Q: The target is a bacterial tryptophan synthase beta chain-like PALP domain-containing protein: MDIRPDILSAIGDTPLVRLARVHPPGNLVAKVESMNPGGSIKERIGLGMIERAERMGLLHPGDTIVEPTSGNTGVGLAMVAALRGYRLIAVMADKQSKEKQDLLRAYGAEVVVCPTAVAPDDPRSYYSVAAELASRPGHFRPDQYSNPANPDAHYRTTGPEIWRQTDGQIGVLVAGVGTGGTITGVARFLKEQNPDVRIVGVDPRGSIFTATGPADVTAYLTEGVGEDFWPDTFDRALVDEYEVVTDGEAFAMTRRVTREEGILVGGSGGMAIEGALRVARRMPAELVVVVVPDGGRNYLSKIFDDAWMRDHGFGEGT

The starting design is a 66-residue minibinder: MEELSSRERFIRALARNYRRFLVDDRGRPPLGPEDFRSWSDEELAELWEEVVEAYDEHLRRRRRRR

Where do they meet?

A: Binder helices 1 and 3 cover a site made mostly of target loops, with nonpolar Ile208, Pro214 and Trp230 and charged Asp228, Asp232, Asp235 and Arg236. Residues numbered above 66 are the target's, and all others named here are the binder's. The structures are computed, and every effect on binding is a prediction, not a measurement.

Q: Each round is compared with the best design so far, the reference. What does tyrosine 55 to phenylalanine do, in helix 3?

A: It is predicted to boost binding and becomes the reference. The ring still lies against target Trp230, Pro231 and Arg236, but gives up hydrogen bonds to the Pro231 and Phe234 backbones. Those bonds may not repay the cost of taking a hydroxyl out of water.

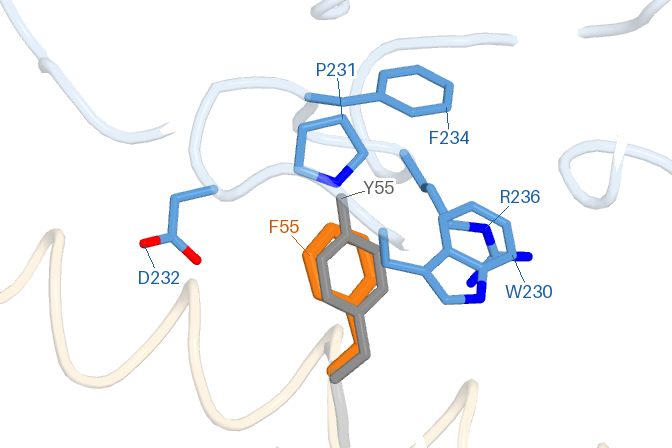
Tyrosine 55 to phenylalanine near target Trp230, Pro231 and Arg236, with the old side chain gray, the new one orange and target residues blue. Dashes in these pictures mark polar contacts in a single prediction; the text follows the consensus of the predictions, so the two can differ.

Q: Arginine 7 to methionine with phenylalanine 21 to tyrosine, both in helix 1?

A: The pair is far inferior by the score. Tyr21 gains hydrogen bonds to Trp230 and Asp232, but Arg20 loses its bond to Trp230. Target Pro214 also loses a backbone hydrogen bond and its contacts with Asp41 and Leu44. Either mutation could be responsible.

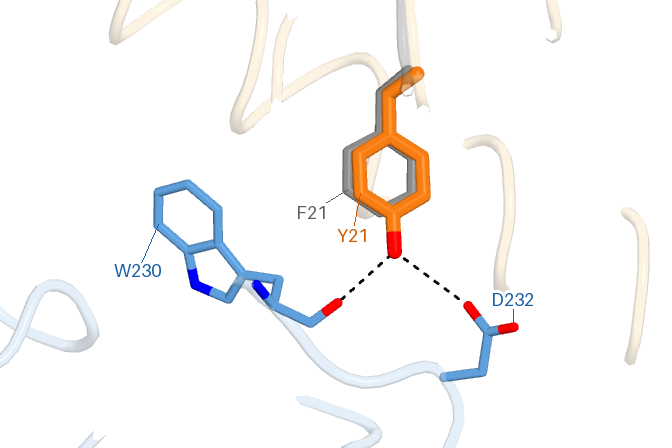
Phenylalanine 21 to tyrosine beside target Trp230 and Asp232.

Q: What about arginine 20 to histidine, in helix 1, with phenylalanine 55 to tyrosine?

A: This comes out behind in the prediction. His20 keeps neither arginine's salt bridge to Asp232 nor its hydrogen bond to the Trp230 backbone. Tyr55 reverses the earlier gain, so both may contribute.

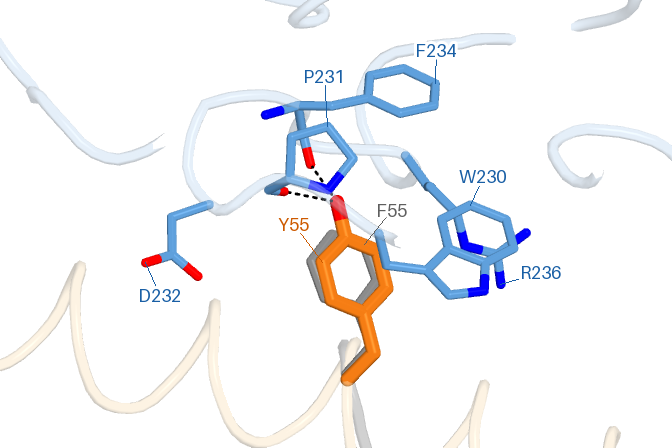
Phenylalanine 55 to tyrosine near target Trp230, Pro231 and Phe234.

Q: And alanine 13 to isoleucine, in helix 1?

A: The modelled interface deteriorates sharply. The larger side chain reaches Ile208 as well as Asp228, but target Trp230 loses its hydrogen bond from Asn17 and its contact with Phe21. The bulk may be hard to accommodate with these neighbours.

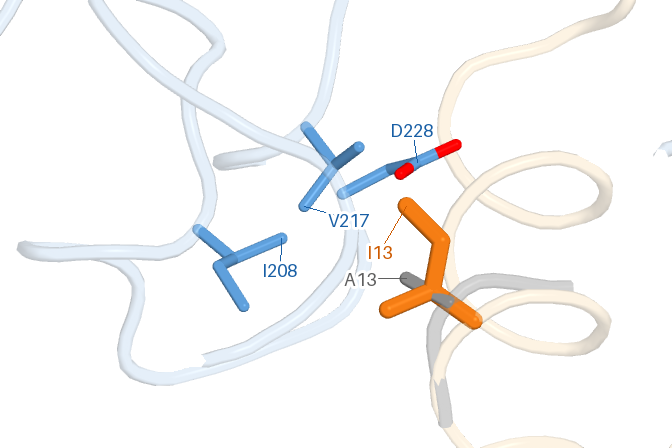
Alanine 13 to isoleucine among target Ile208, Val217 and Asp228.

Q: Alanine 45 to serine, in helix 3?

A: The prediction is essentially unchanged, and Ala45 stays. Alanine only grazes Thr212 and Gly213, while serine hydrogen-bonds to the Thr212 backbone, perhaps merely replacing a bond to water.

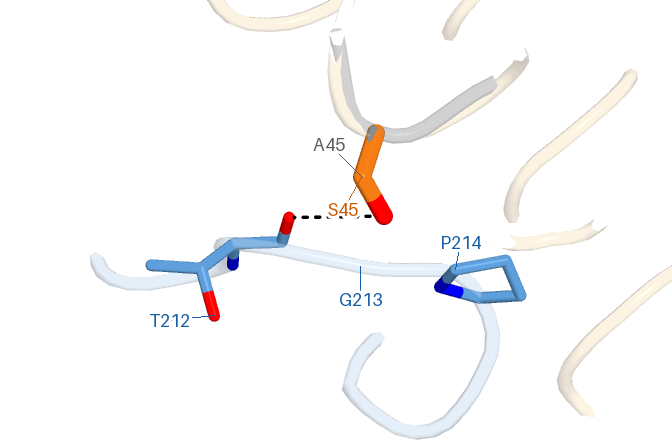
Alanine 45 to serine beside target Thr212 and Gly213.

Q: What if alanine 13 to isoleucine comes with asparagine 17 to glutamate, one turn along?

A: Together they are expected to help, and both join Phe55 in the reference. Ile13 again reaches Ile208. Glu17 lacks asparagine's bond to the Asp228 backbone, which Arg16 now engages, but holds the bond to Trp230. Since Ile13 alone fares badly, glutamate makes the difference here, possibly through its longer reach. Its effect without Ile13 is unknown.

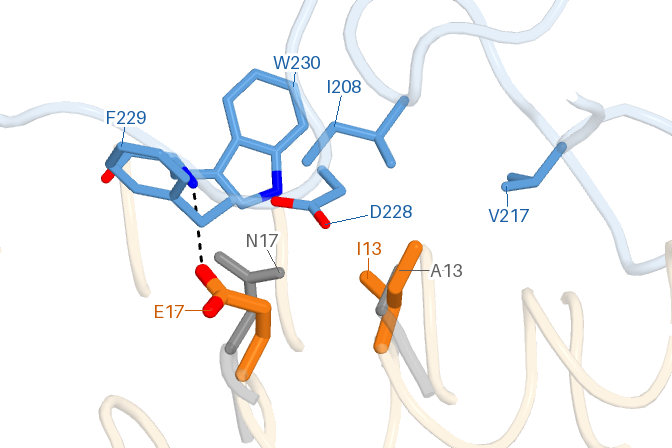
Asparagine 17 to glutamate and alanine 13 to isoleucine near target Ile208, Asp228 and Trp230.

Q: How does aspartate 56 to arginine fare, in helix 3?

A: It is predicted to diminish binding greatly. Aspartate forms a salt bridge with target Arg236, whereas arginine finds no lasting partner, probably because the two positive charges repel.

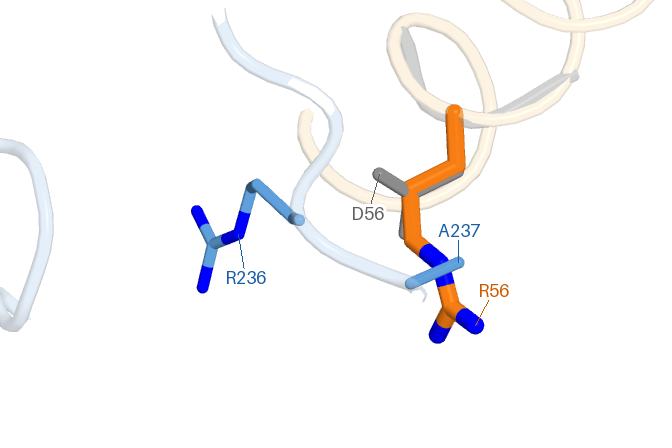
Aspartate 56 to arginine near target Arg236 and Ala237.

Q: Phenylalanine 10 to isoleucine in helix 1, plus arginine 62 to asparagine in helix 3?

A: This round comes out far behind in the prediction. In the reference, Phe10 covers Gly213, Pro214 and Val217, and Arg62 pairs with Asp232. The variant cannot be placed reliably, so its contacts are unknown and neither mutation can be singled out.

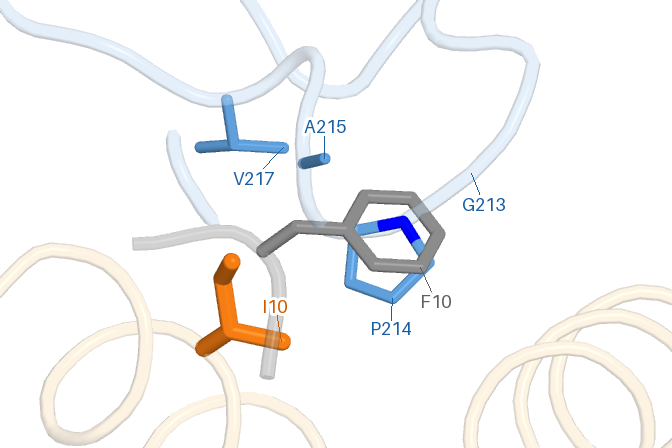
Phenylalanine 10 to isoleucine with target Gly213, Pro214 and Val217.

Q: Phenylalanine 55 to isoleucine?

A: That is expected to hurt badly. Isoleucine touches Trp230 but no longer Pro231 or Arg236, and binder Glu17, Trp48 and Val52 stop resting against Trp230. A broad ring seems to support this whole cluster.

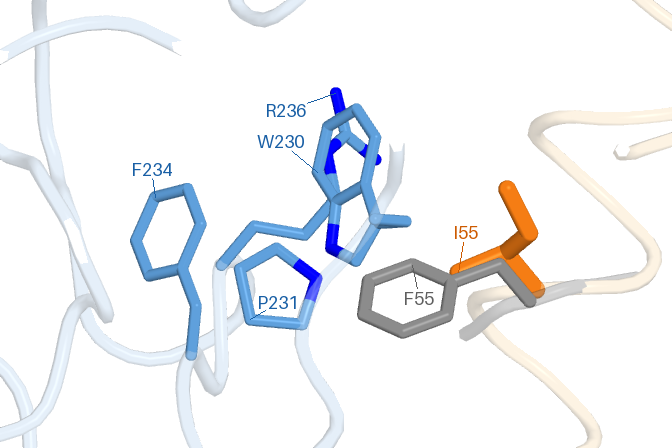
Phenylalanine 55 to isoleucine near target Trp230, Pro231 and Arg236.

Q: Serine 6 to lysine in helix 1, with tryptophan 48 to valine in helix 3?

A: By the score, the result is far inferior. Ser6 hydrogen-bonds to the backbones of Pro214, Ala215 and Val217, while Trp48 spans Ile208, Thr212 and Trp230. Lysine may be too long and valine too small, but the variant's position is too uncertain to tell.

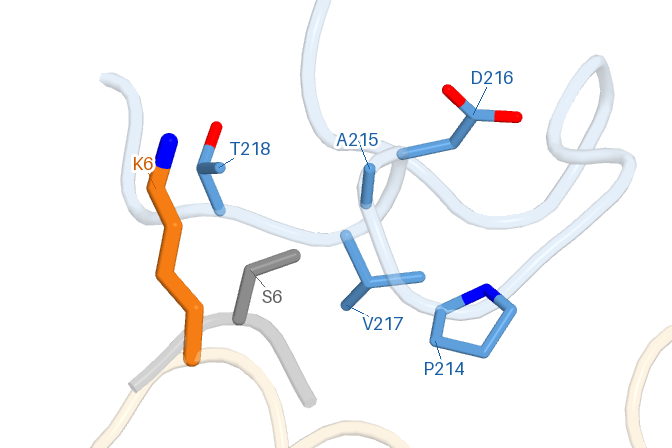
Serine 6 to lysine near target Pro214, Ala215 and Val217, with the variant overlaid on the reference pose.

Q: Leucine 59 to isoleucine, in helix 3?

A: The modelled interface improves, and Ile59 enters the reference. It keeps leucine's contact with Asp232 and adds Asp235, while binder Arg63 no longer sits near the like-charged target Arg188. Closer fit or reduced repulsion could explain the gain.

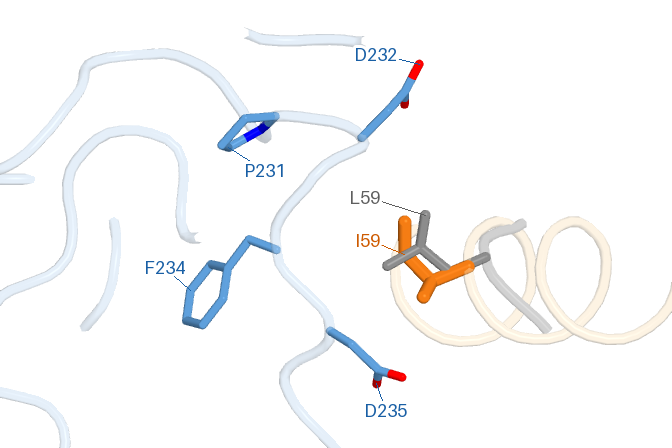
Leucine 59 to isoleucine beside target Asp232 and Asp235.

Q: What does tryptophan 48 to isoleucine do?

A: It is predicted to diminish binding severely. Contacts with Ile208, Thr212 and Trp230 disappear, as does a hydrogen bond to the Ala211 backbone. The binder shifts, leaving Ile48 against Pro214, which suggests that the large ring sets how it sits.

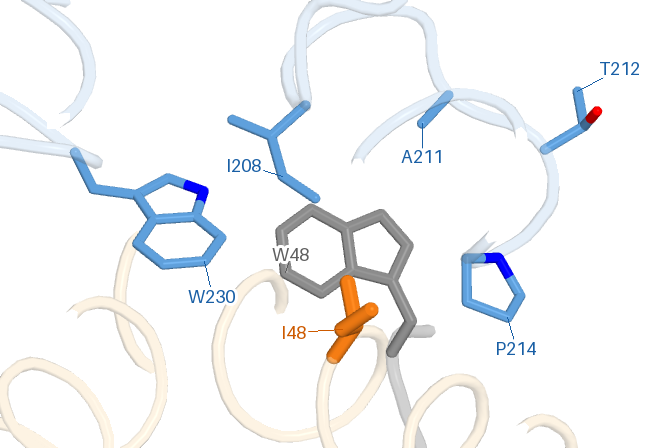
Tryptophan 48 to isoleucine among target Ile208, Thr212, Pro214 and Trp230.

Q: Phenylalanine 21 to methionine?

A: The modelled interface deteriorates. Phenylalanine leans on target Trp230, while methionine makes no stable contact, perhaps because a flexible chain matches that ring less well.

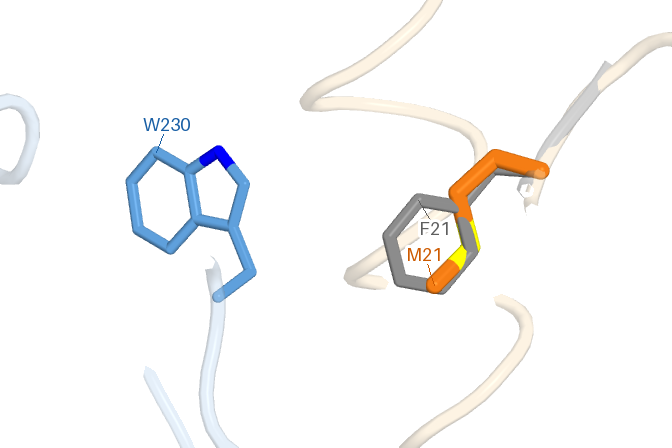
Phenylalanine 21 to methionine beside target Trp230.

Q: Glutamate 17 to tyrosine with isoleucine 59 to leucine?

A: These are expected to hurt considerably. Tyr17 keeps glutamate's contacts, and Leu59 trades Asp232 and Asp235 for Arg236. Binder Arg16 and Arg20 lose their salt bridges, so Glu17 may help position them, although this round does not separate the mutations.

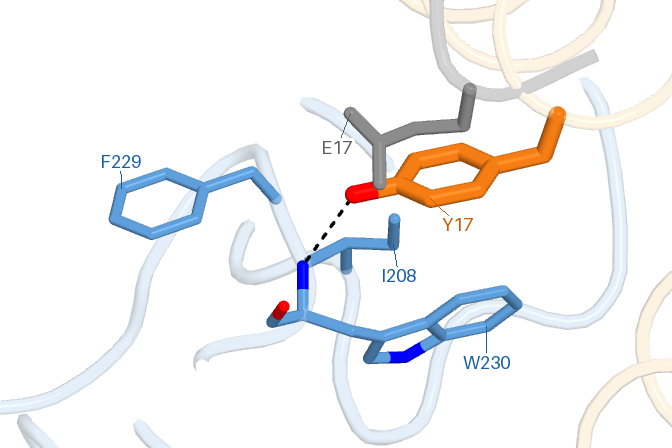
Glutamate 17 to tyrosine near target Phe229 and Trp230.

Q: Arginine 62 to lysine?

A: It comes out about level in the prediction, and Arg62 stays. Lysine keeps the Asp232 salt bridge but loses a hydrogen bond to the Ser146 backbone, suggesting that charge matters more here.

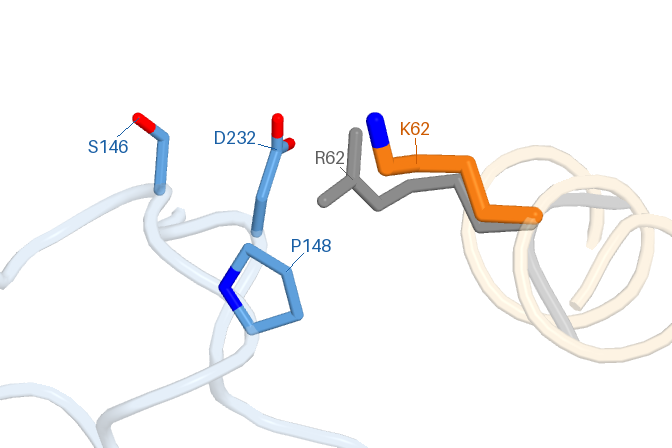
Arginine 62 to lysine near target Ser146 and Asp232.

Q: Arginine 20 to proline?

A: Proline is inferior by the score. Like histidine, it loses the links to Trp230 and Asp232, and it may also strain the helix.

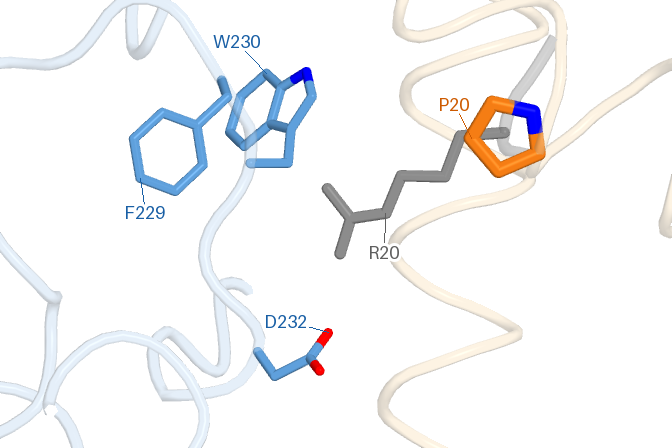
Arginine 20 to proline near target Trp230 and Asp232.

Q: Which design is best overall?

A: The one carrying Ile13, Glu17, Phe55 and Ile59, which is far superior to the start by the score and has a confidently modelled interface: MEELSSRERFIRILAREYRRFLVDDRGRPPLGPEDFRSWSDEELAELWEEVVEAFDEHIRRRRRRR

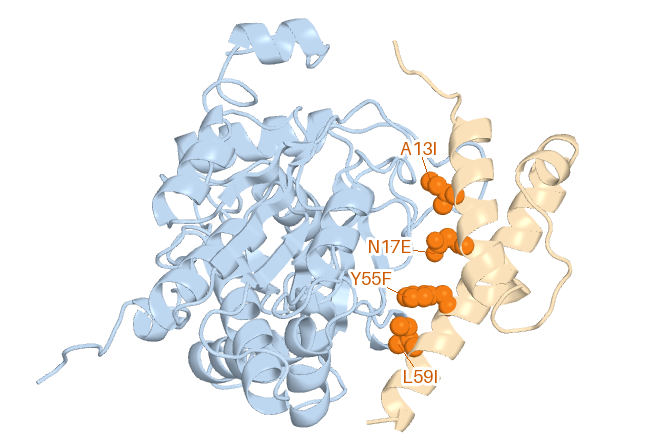
The final complex, with the target pale blue, the binder pale orange and side chains that differ from the start as orange spheres.

Q: What does this target want from a binder?

A: The predictions favor aromatic rings around target Trp230: tryptophan at binder position 48 and phenylalanine at 21 and 55. They also favor complementary charges, with Asp56 facing Arg236, and Arg20 and a positive residue at 62 facing Asp232. Isoleucine suits position 59, and suits 13 when Glu17 accompanies it. Small, polar Ser6 and aromatic Phe10 hold the Pro214 loop, though neither is tested alone.

They argue against swapping those rings for aliphatic chains, shortening Arg20 or putting a positive charge opposite Arg236. Extra hydroxyl groups bring no predicted gain in these rounds, even where they form hydrogen bonds.